# Fitting a nanobody to a Rieske protein

The surface this nanobody covered was mostly loop and strand, with an exposed tryptophan and histidine amid prolines and positively charged side chains. It belongs to a Rieske (2Fe-2S) protein from Actinomycetota. Every structure and binding outcome here was computed, and none was measured.

Target sequence: MRATQREARLPLSQAPDEGVVRHVEVGGRRVGLYRVDGELHALADRCPHRGAPLCSGRIATPVEVRAGSLELGTRASIVRCPWHKWEFEIASGRCLVDPKLRARTYAVRVDGDEIVVSLDH

Starting nanobody: QVQLQESGGGLVQAGGSLRLSCAASGRTSSVDQYGWFRQAPGTEREFVAAIDYSDDGTYYADSVKGRFTISIDKAKNTVYLQMNSLKPEDTAVYYCAALRRLSGPTTEEYWGQGTQVTVSS

Numbering runs sequentially along each chain, without an antibody scheme. Mutations are always in the binder, and each variant was compared with the working design, the best one up to that point.

## 1. Gly35 to Pro, Leu99 to Lys

Gly35, in CDR1, grazed the target's Trp83, while Leu99, in CDR3, lay against Trp83 and His84. The pair was predicted to leave the binder holding far less tightly. No reliable pose emerged. Proline may have strained the backbone, or lysine may have put charge in a sheltered spot.

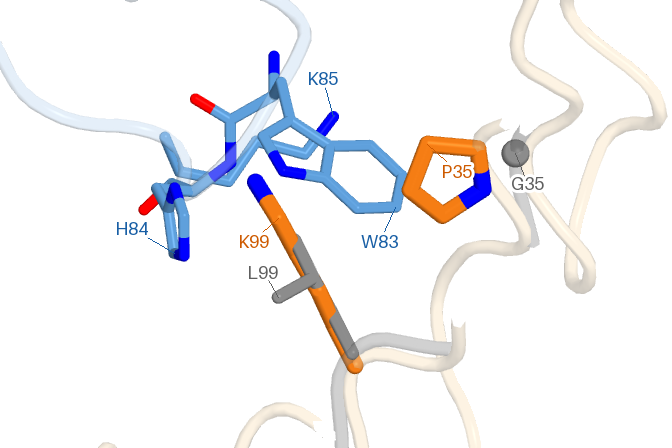
Gly35 to Pro and Leu99 to Lys on the earlier pose, with old side chains gray, new ones orange, and target Trp83, His84 and Lys85 blue. In every panel, a dashed line is a polar contact in that particular model; a bond that most other predictions lack is treated as absent in the text.

## 2. Tyr59 to Trp

Tyr59, in CDR2, rested on the target's Pro82. With the mutation, predicted binding went down. The complex could not be placed with confidence, so contacts offered no explanation.

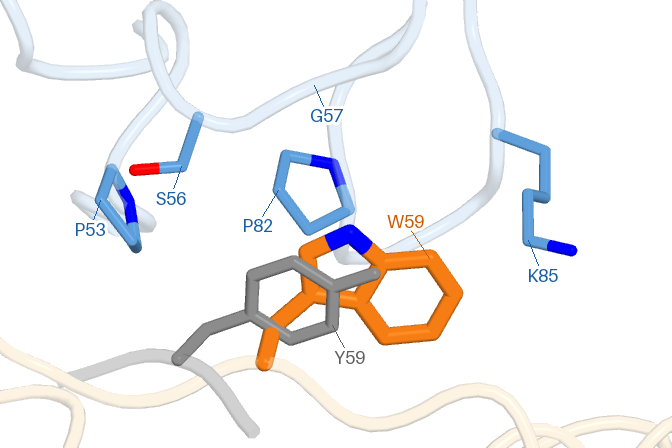
Tyr59 to Trp near target Ser56, Pro82 and Lys85.

## 3. Gly35 to Val

Gly35, at the edge of the target's Trp83, now changed alone. The modelled complex seemed much more loosely bound and had no dependable pose. There may be little room for a side chain here.

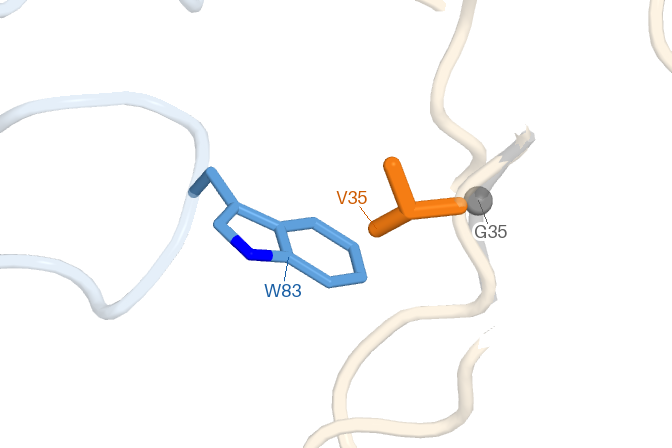
Gly35 to Val on the earlier pose, beside target Trp83.

## 4. Pro105 to Phe

Pro105, in CDR3, only brushed the target's Trp86 and Val97. Introduced into the working design, phenylalanine produced a predicted gain in binding. Its ring settled against Val97, probably covering hydrophobic surface that proline could scarcely reach. This became the working design.

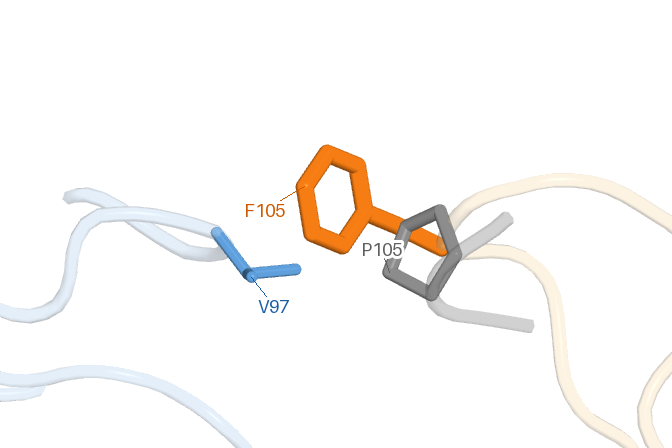
Pro105 to Phe beside target Val97.

## 5. Tyr59 to Phe, Ala98 to Phe

Tyr59 leaned on the target's Pro82, and Ala98, in CDR3, skimmed Trp83. Predicted affinity was essentially unaltered. Phe59 kept the proline contact, suggesting that the hydroxyl was dispensable, while Phe98 found no steady partner. Binder Asp32 gained a salt bridge to target Lys85, and binder Arg101 a hydrogen bond to the His84 backbone, but the variant was not kept.

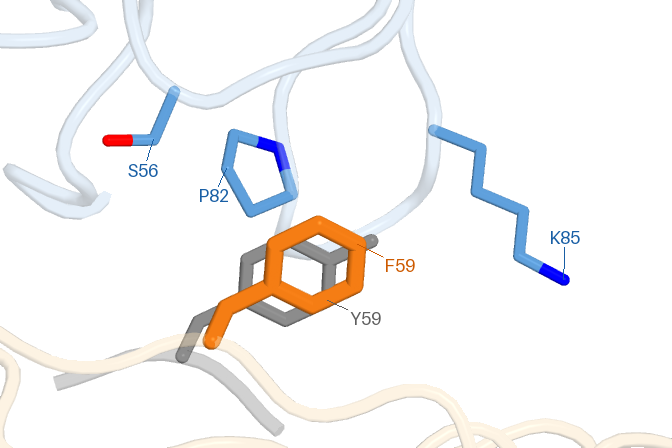
Tyr59 to Phe near target Ser56, Pro82 and Lys85.

## 6. Glu109 to Leu

Glu109, in CDR3, formed a salt bridge with the target's Arg50 and hydrogen bonds with Trp83 and His84. Leucine was predicted to leave the binder gripping far less tightly, with no trustworthy pose. Its hydrocarbon side chain can make none of those bonds, which likely explains the loss.

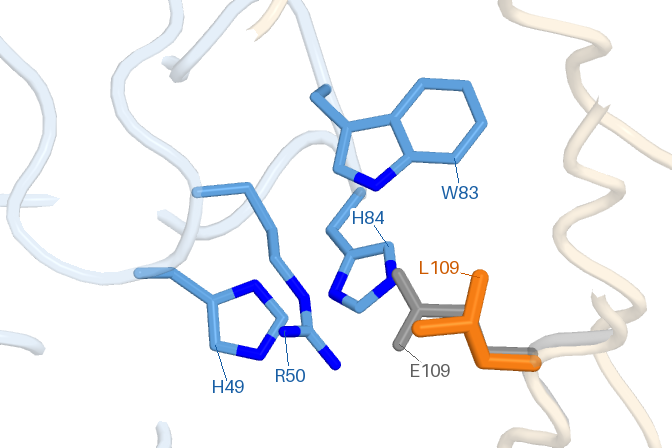
Glu109 to Leu on the earlier pose, near target Arg50, Trp83 and His84.

## 7. Leu99 to Asn, Gly104 to Arg

Leu99 sat against the target's Trp83 and His84, while Gly104, also in CDR3, had no lasting contact. Predicted binding went up. Asn99 kept both of leucine's contacts, and Arg104 formed a salt bridge with target Glu87. That charge pair is a plausible cause, though neither mutation was tested alone. Both were carried forward.

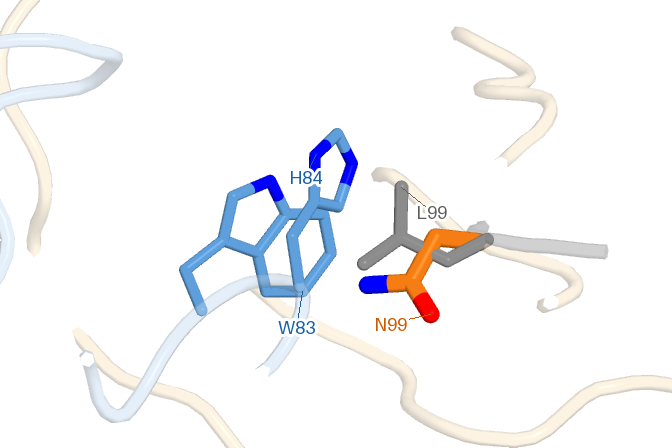
Leu99 to Asn against target Trp83 and His84.

## 8. Ala98 to Arg, Glu109 to Gly

Ala98 lightly touched the target's Trp83, and Glu109 bonded to Arg50, Trp83 and His84. With both replaced, the modelled complex seemed far looser and lacked a credible pose. Losing the carboxylate again may have been enough, although adding arginine near a positive surface could also have hurt.

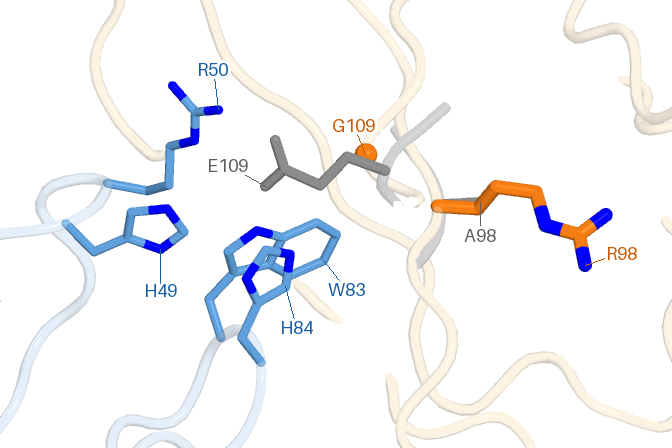
Ala98 to Arg and Glu109 to Gly on the earlier pose, near target Arg50, Trp83 and His84.

## 9. Gly57 to Asp, Leu102 to Tyr

Neither Gly57, in CDR2, nor Leu102, in CDR3, touched the target consistently. Together the mutations produced a gain in computed binding. Asp57 made a salt bridge with target Arg58, and binder Arg101 came to rest on Lys85, while Tyr102 found no stable partner. The new charge pair may have driven the gain, but the mutations were not separated. Both joined the working design.

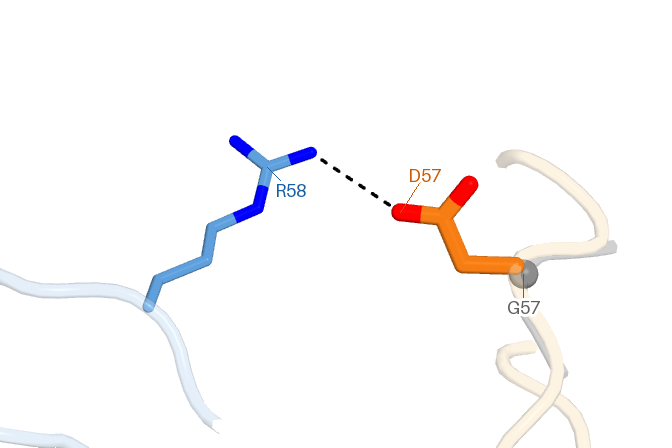
Gly57 to Asp beside target Arg58.

## 10. Tyr59 to Met, Arg101 to Tyr

Tyr59 covered the target's Pro82 and now hydrogen-bonded to Lys85, which Arg101 in CDR3 also touched. Predicted affinity was severely compromised. Met59 still reached Pro82 and Tyr101 still met Lys85, but the hydrogen bond disappeared, as did binder Phe105's contact with Val97. Losing the ring at 59 or disturbing CDR3 could each have contributed.

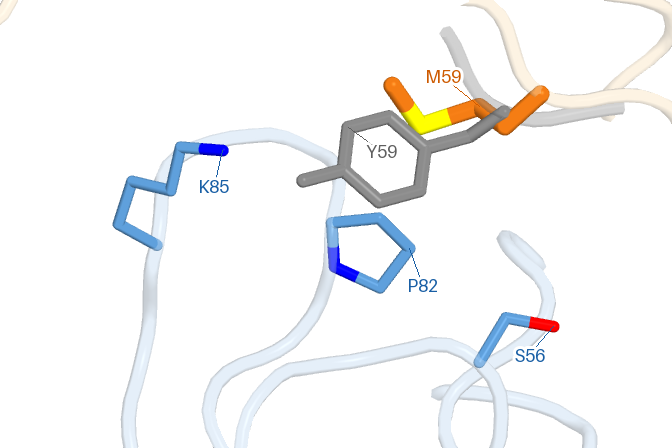
Tyr59 to Met near target Ser56, Pro82 and Lys85.

## 11. Tyr59 to Glu, Asn99 to His

Tyr59 engaged the target's Pro82 and Lys85, and Asn99 nestled against Trp83 and His84. The pair was predicted to leave the binder much more weakly attached, without a convincing pose. Glutamate is probably a poor cover for proline, and histidine may have crowded the target's rings.

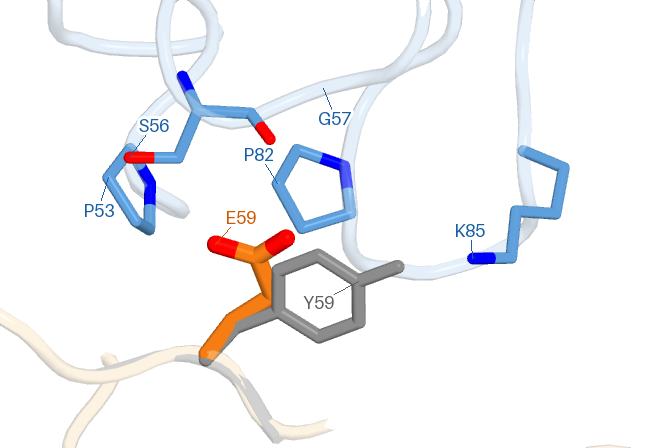
Tyr59 to Glu on the earlier pose, near target Pro82 and Lys85.

## 12. Tyr59 to Trp

Tyr59, still contacting the target's Pro82 and Lys85, received the same mutation as in variant 2. This time predicted binding went up. Trp59 lay across Pro82 and Ser56 and hydrogen-bonded to the Ser56 backbone. Mutations adopted in between, perhaps nearby Asp57, may have positioned the loop to accommodate the larger ring. The working design took on Trp59.

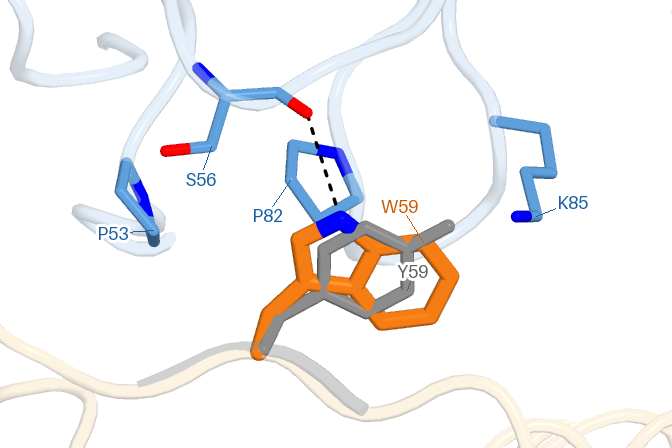
Tyr59 to Trp near target Ser56, Pro82 and Lys85.

## 13. Tyr34 to Gly, Glu109 to Leu

Tyr34, in CDR1, made glancing contact with the target's Trp83, while Glu109 held Arg50, Trp83 and His84. The modelled complex seemed far more loosely bound, and its pose was uncertain. Leu109 alone had already done comparable damage, so little could be inferred about Tyr34.

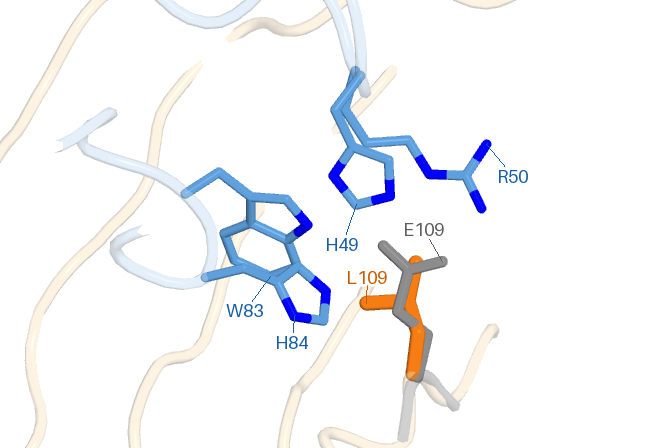
Glu109 to Leu on the earlier pose, near target Arg50, Trp83 and His84.

## 14. Gln33 to Tyr

Gln33, in CDR1, pressed against the target's Trp83 and hydrogen-bonded to the backbone of Pro82 and His84. Tyrosine produced a large predicted loss in binding and left no reliable pose. Its bulky, rigid ring probably could not fit where the slender glutamine had.

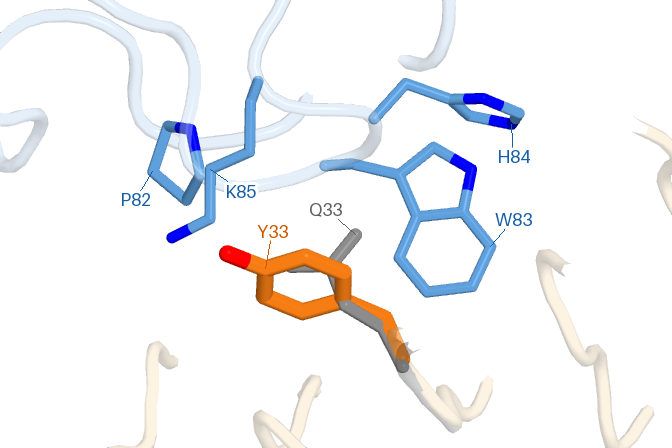
Gln33 to Tyr on the earlier pose, near target Pro82, Trp83 and His84.

## 15. Ala50 to Ile, Ala97 to Val

Ala50, in CDR2, and Ala97, in CDR3, both sat against the target's Trp83. Computed affinity was badly compromised. Both replacements still touched Trp83, and Ile50 also reached Pro82, so the contacts did not explain the drop. One or both branched side chains may have overfilled the space.

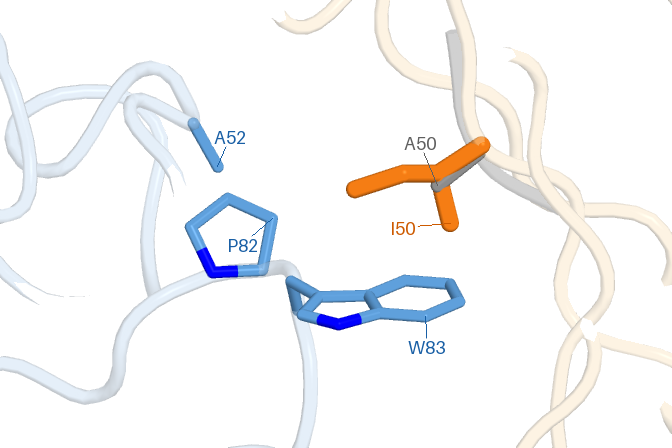
Ala50 to Ile near target Ala52, Pro82 and Trp83.

## 16. Gln33 to Thr, Trp59 to Tyr

Gln33 bonded to the target backbone on either side of Trp83, and Trp59 bonded to that of Ser56. The pair was predicted to leave the binder holding about as tightly. Thr33 still touched Trp83, and Tyr59 touched Ser56 and Pro82, but those hydrogen bonds vanished. Binder Ala50 also lost its packing with Trp83, as did Thr107 and Glu109 with His84. The contacts did not explain why this cost so little. The working design stayed unchanged.

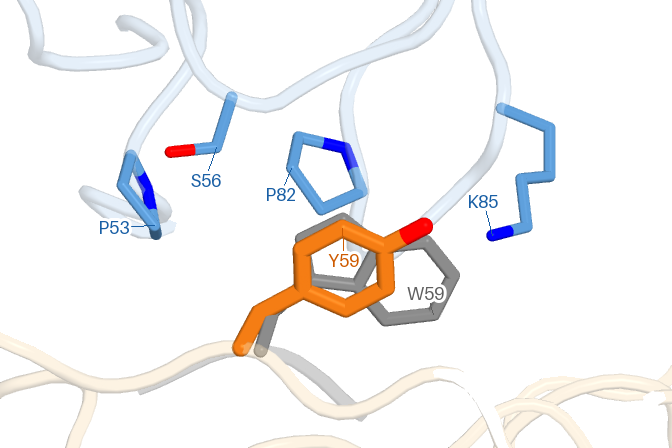
Trp59 to Tyr near target Ser56, Pro82 and Lys85.

## 17. Thr107 to Gln

Thr107, in CDR3, touched the target's His84 and hydrogen-bonded to it. With glutamine, predicted binding fell sharply. Gln107 lay against His84 and Trp86 without the hydrogen bond, and framework Phe47 lost contact with target Gly51. The longer side chain probably overshot the spot that threonine's hydroxyl had filled.

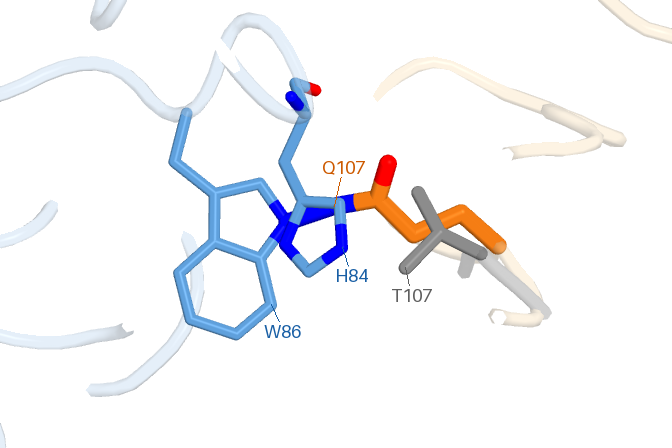
Thr107 to Gln near target His84 and Trp86.

## 18. Arg101 to Glu

Arg101 hydrogen-bonded to the backbone of the target's His84 and lay along Lys85. After the charge reversal, the modelled complex seemed much more loosely bound. Glu101 merely grazed target Arg80, and the pose shifted, separating binder Asp57 from Arg58 and binder Phe105 from Val97. Arginine's reach and hydrogen-bond donors apparently mattered more than offering Lys85 an opposite charge.

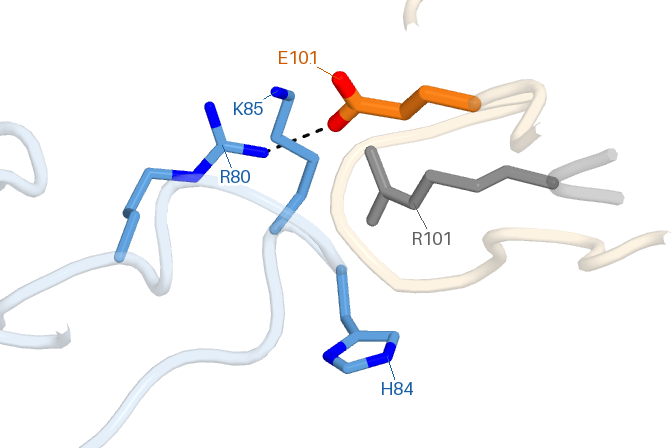
Arg101 to Glu near target Arg80, His84 and Lys85.

## The final design

Variant 12 was the best overall, with a confidently modelled interface and far stronger predicted binding than the start. It carried Asp57, Trp59, Asn99, Tyr102, Arg104 and Phe105.

Final nanobody: QVQLQESGGGLVQAGGSLRLSCAASGRTSSVDQYGWFRQAPGTEREFVAAIDYSDDDTWYADSVKGRFTISIDKAKNTVYLQMNSLKPEDTAVYYCAANRRYSRFTTEEYWGQGTQVTVSS

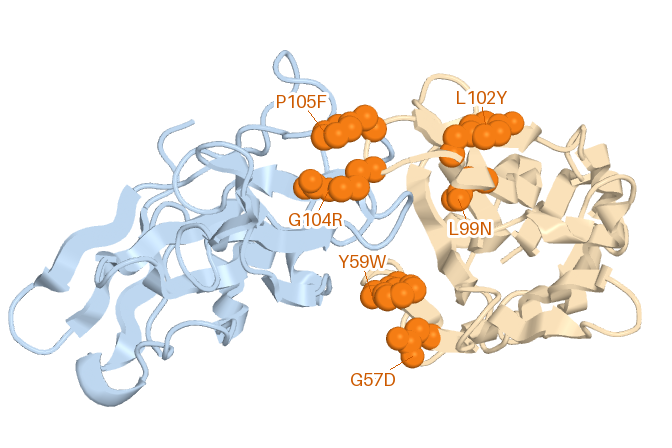
The final complex, with the target pale blue, the binder pale orange and mutated side chains as orange spheres.

## What this target wants

The predictions favor a close fit around the target's Trp83 and His84. On the binder, that meant small residues at 35, 50 and 97, modest ones at 33 and 99, and framework Phe37 against Trp83. Polar contacts came from Thr107, Arg101 and especially Glu109, which also paired with target Arg50.

Around that center, the favored designs matched charges: binder Asp52 with target Lys85, Asp55 and Asp57 with Arg58, Asp62 with Arg30, and Arg104 with Glu87. They also placed Phe105 on target Leu96 and Val97, and an aromatic ring at 59 on Pro82, with tryptophan's advantage depending on the surrounding sequence.

The predictions argue against adding bulk at 33, 35 or the 50 and 97 pair, lengthening Thr107, reversing the charge at 101, or removing the carboxylate at 109.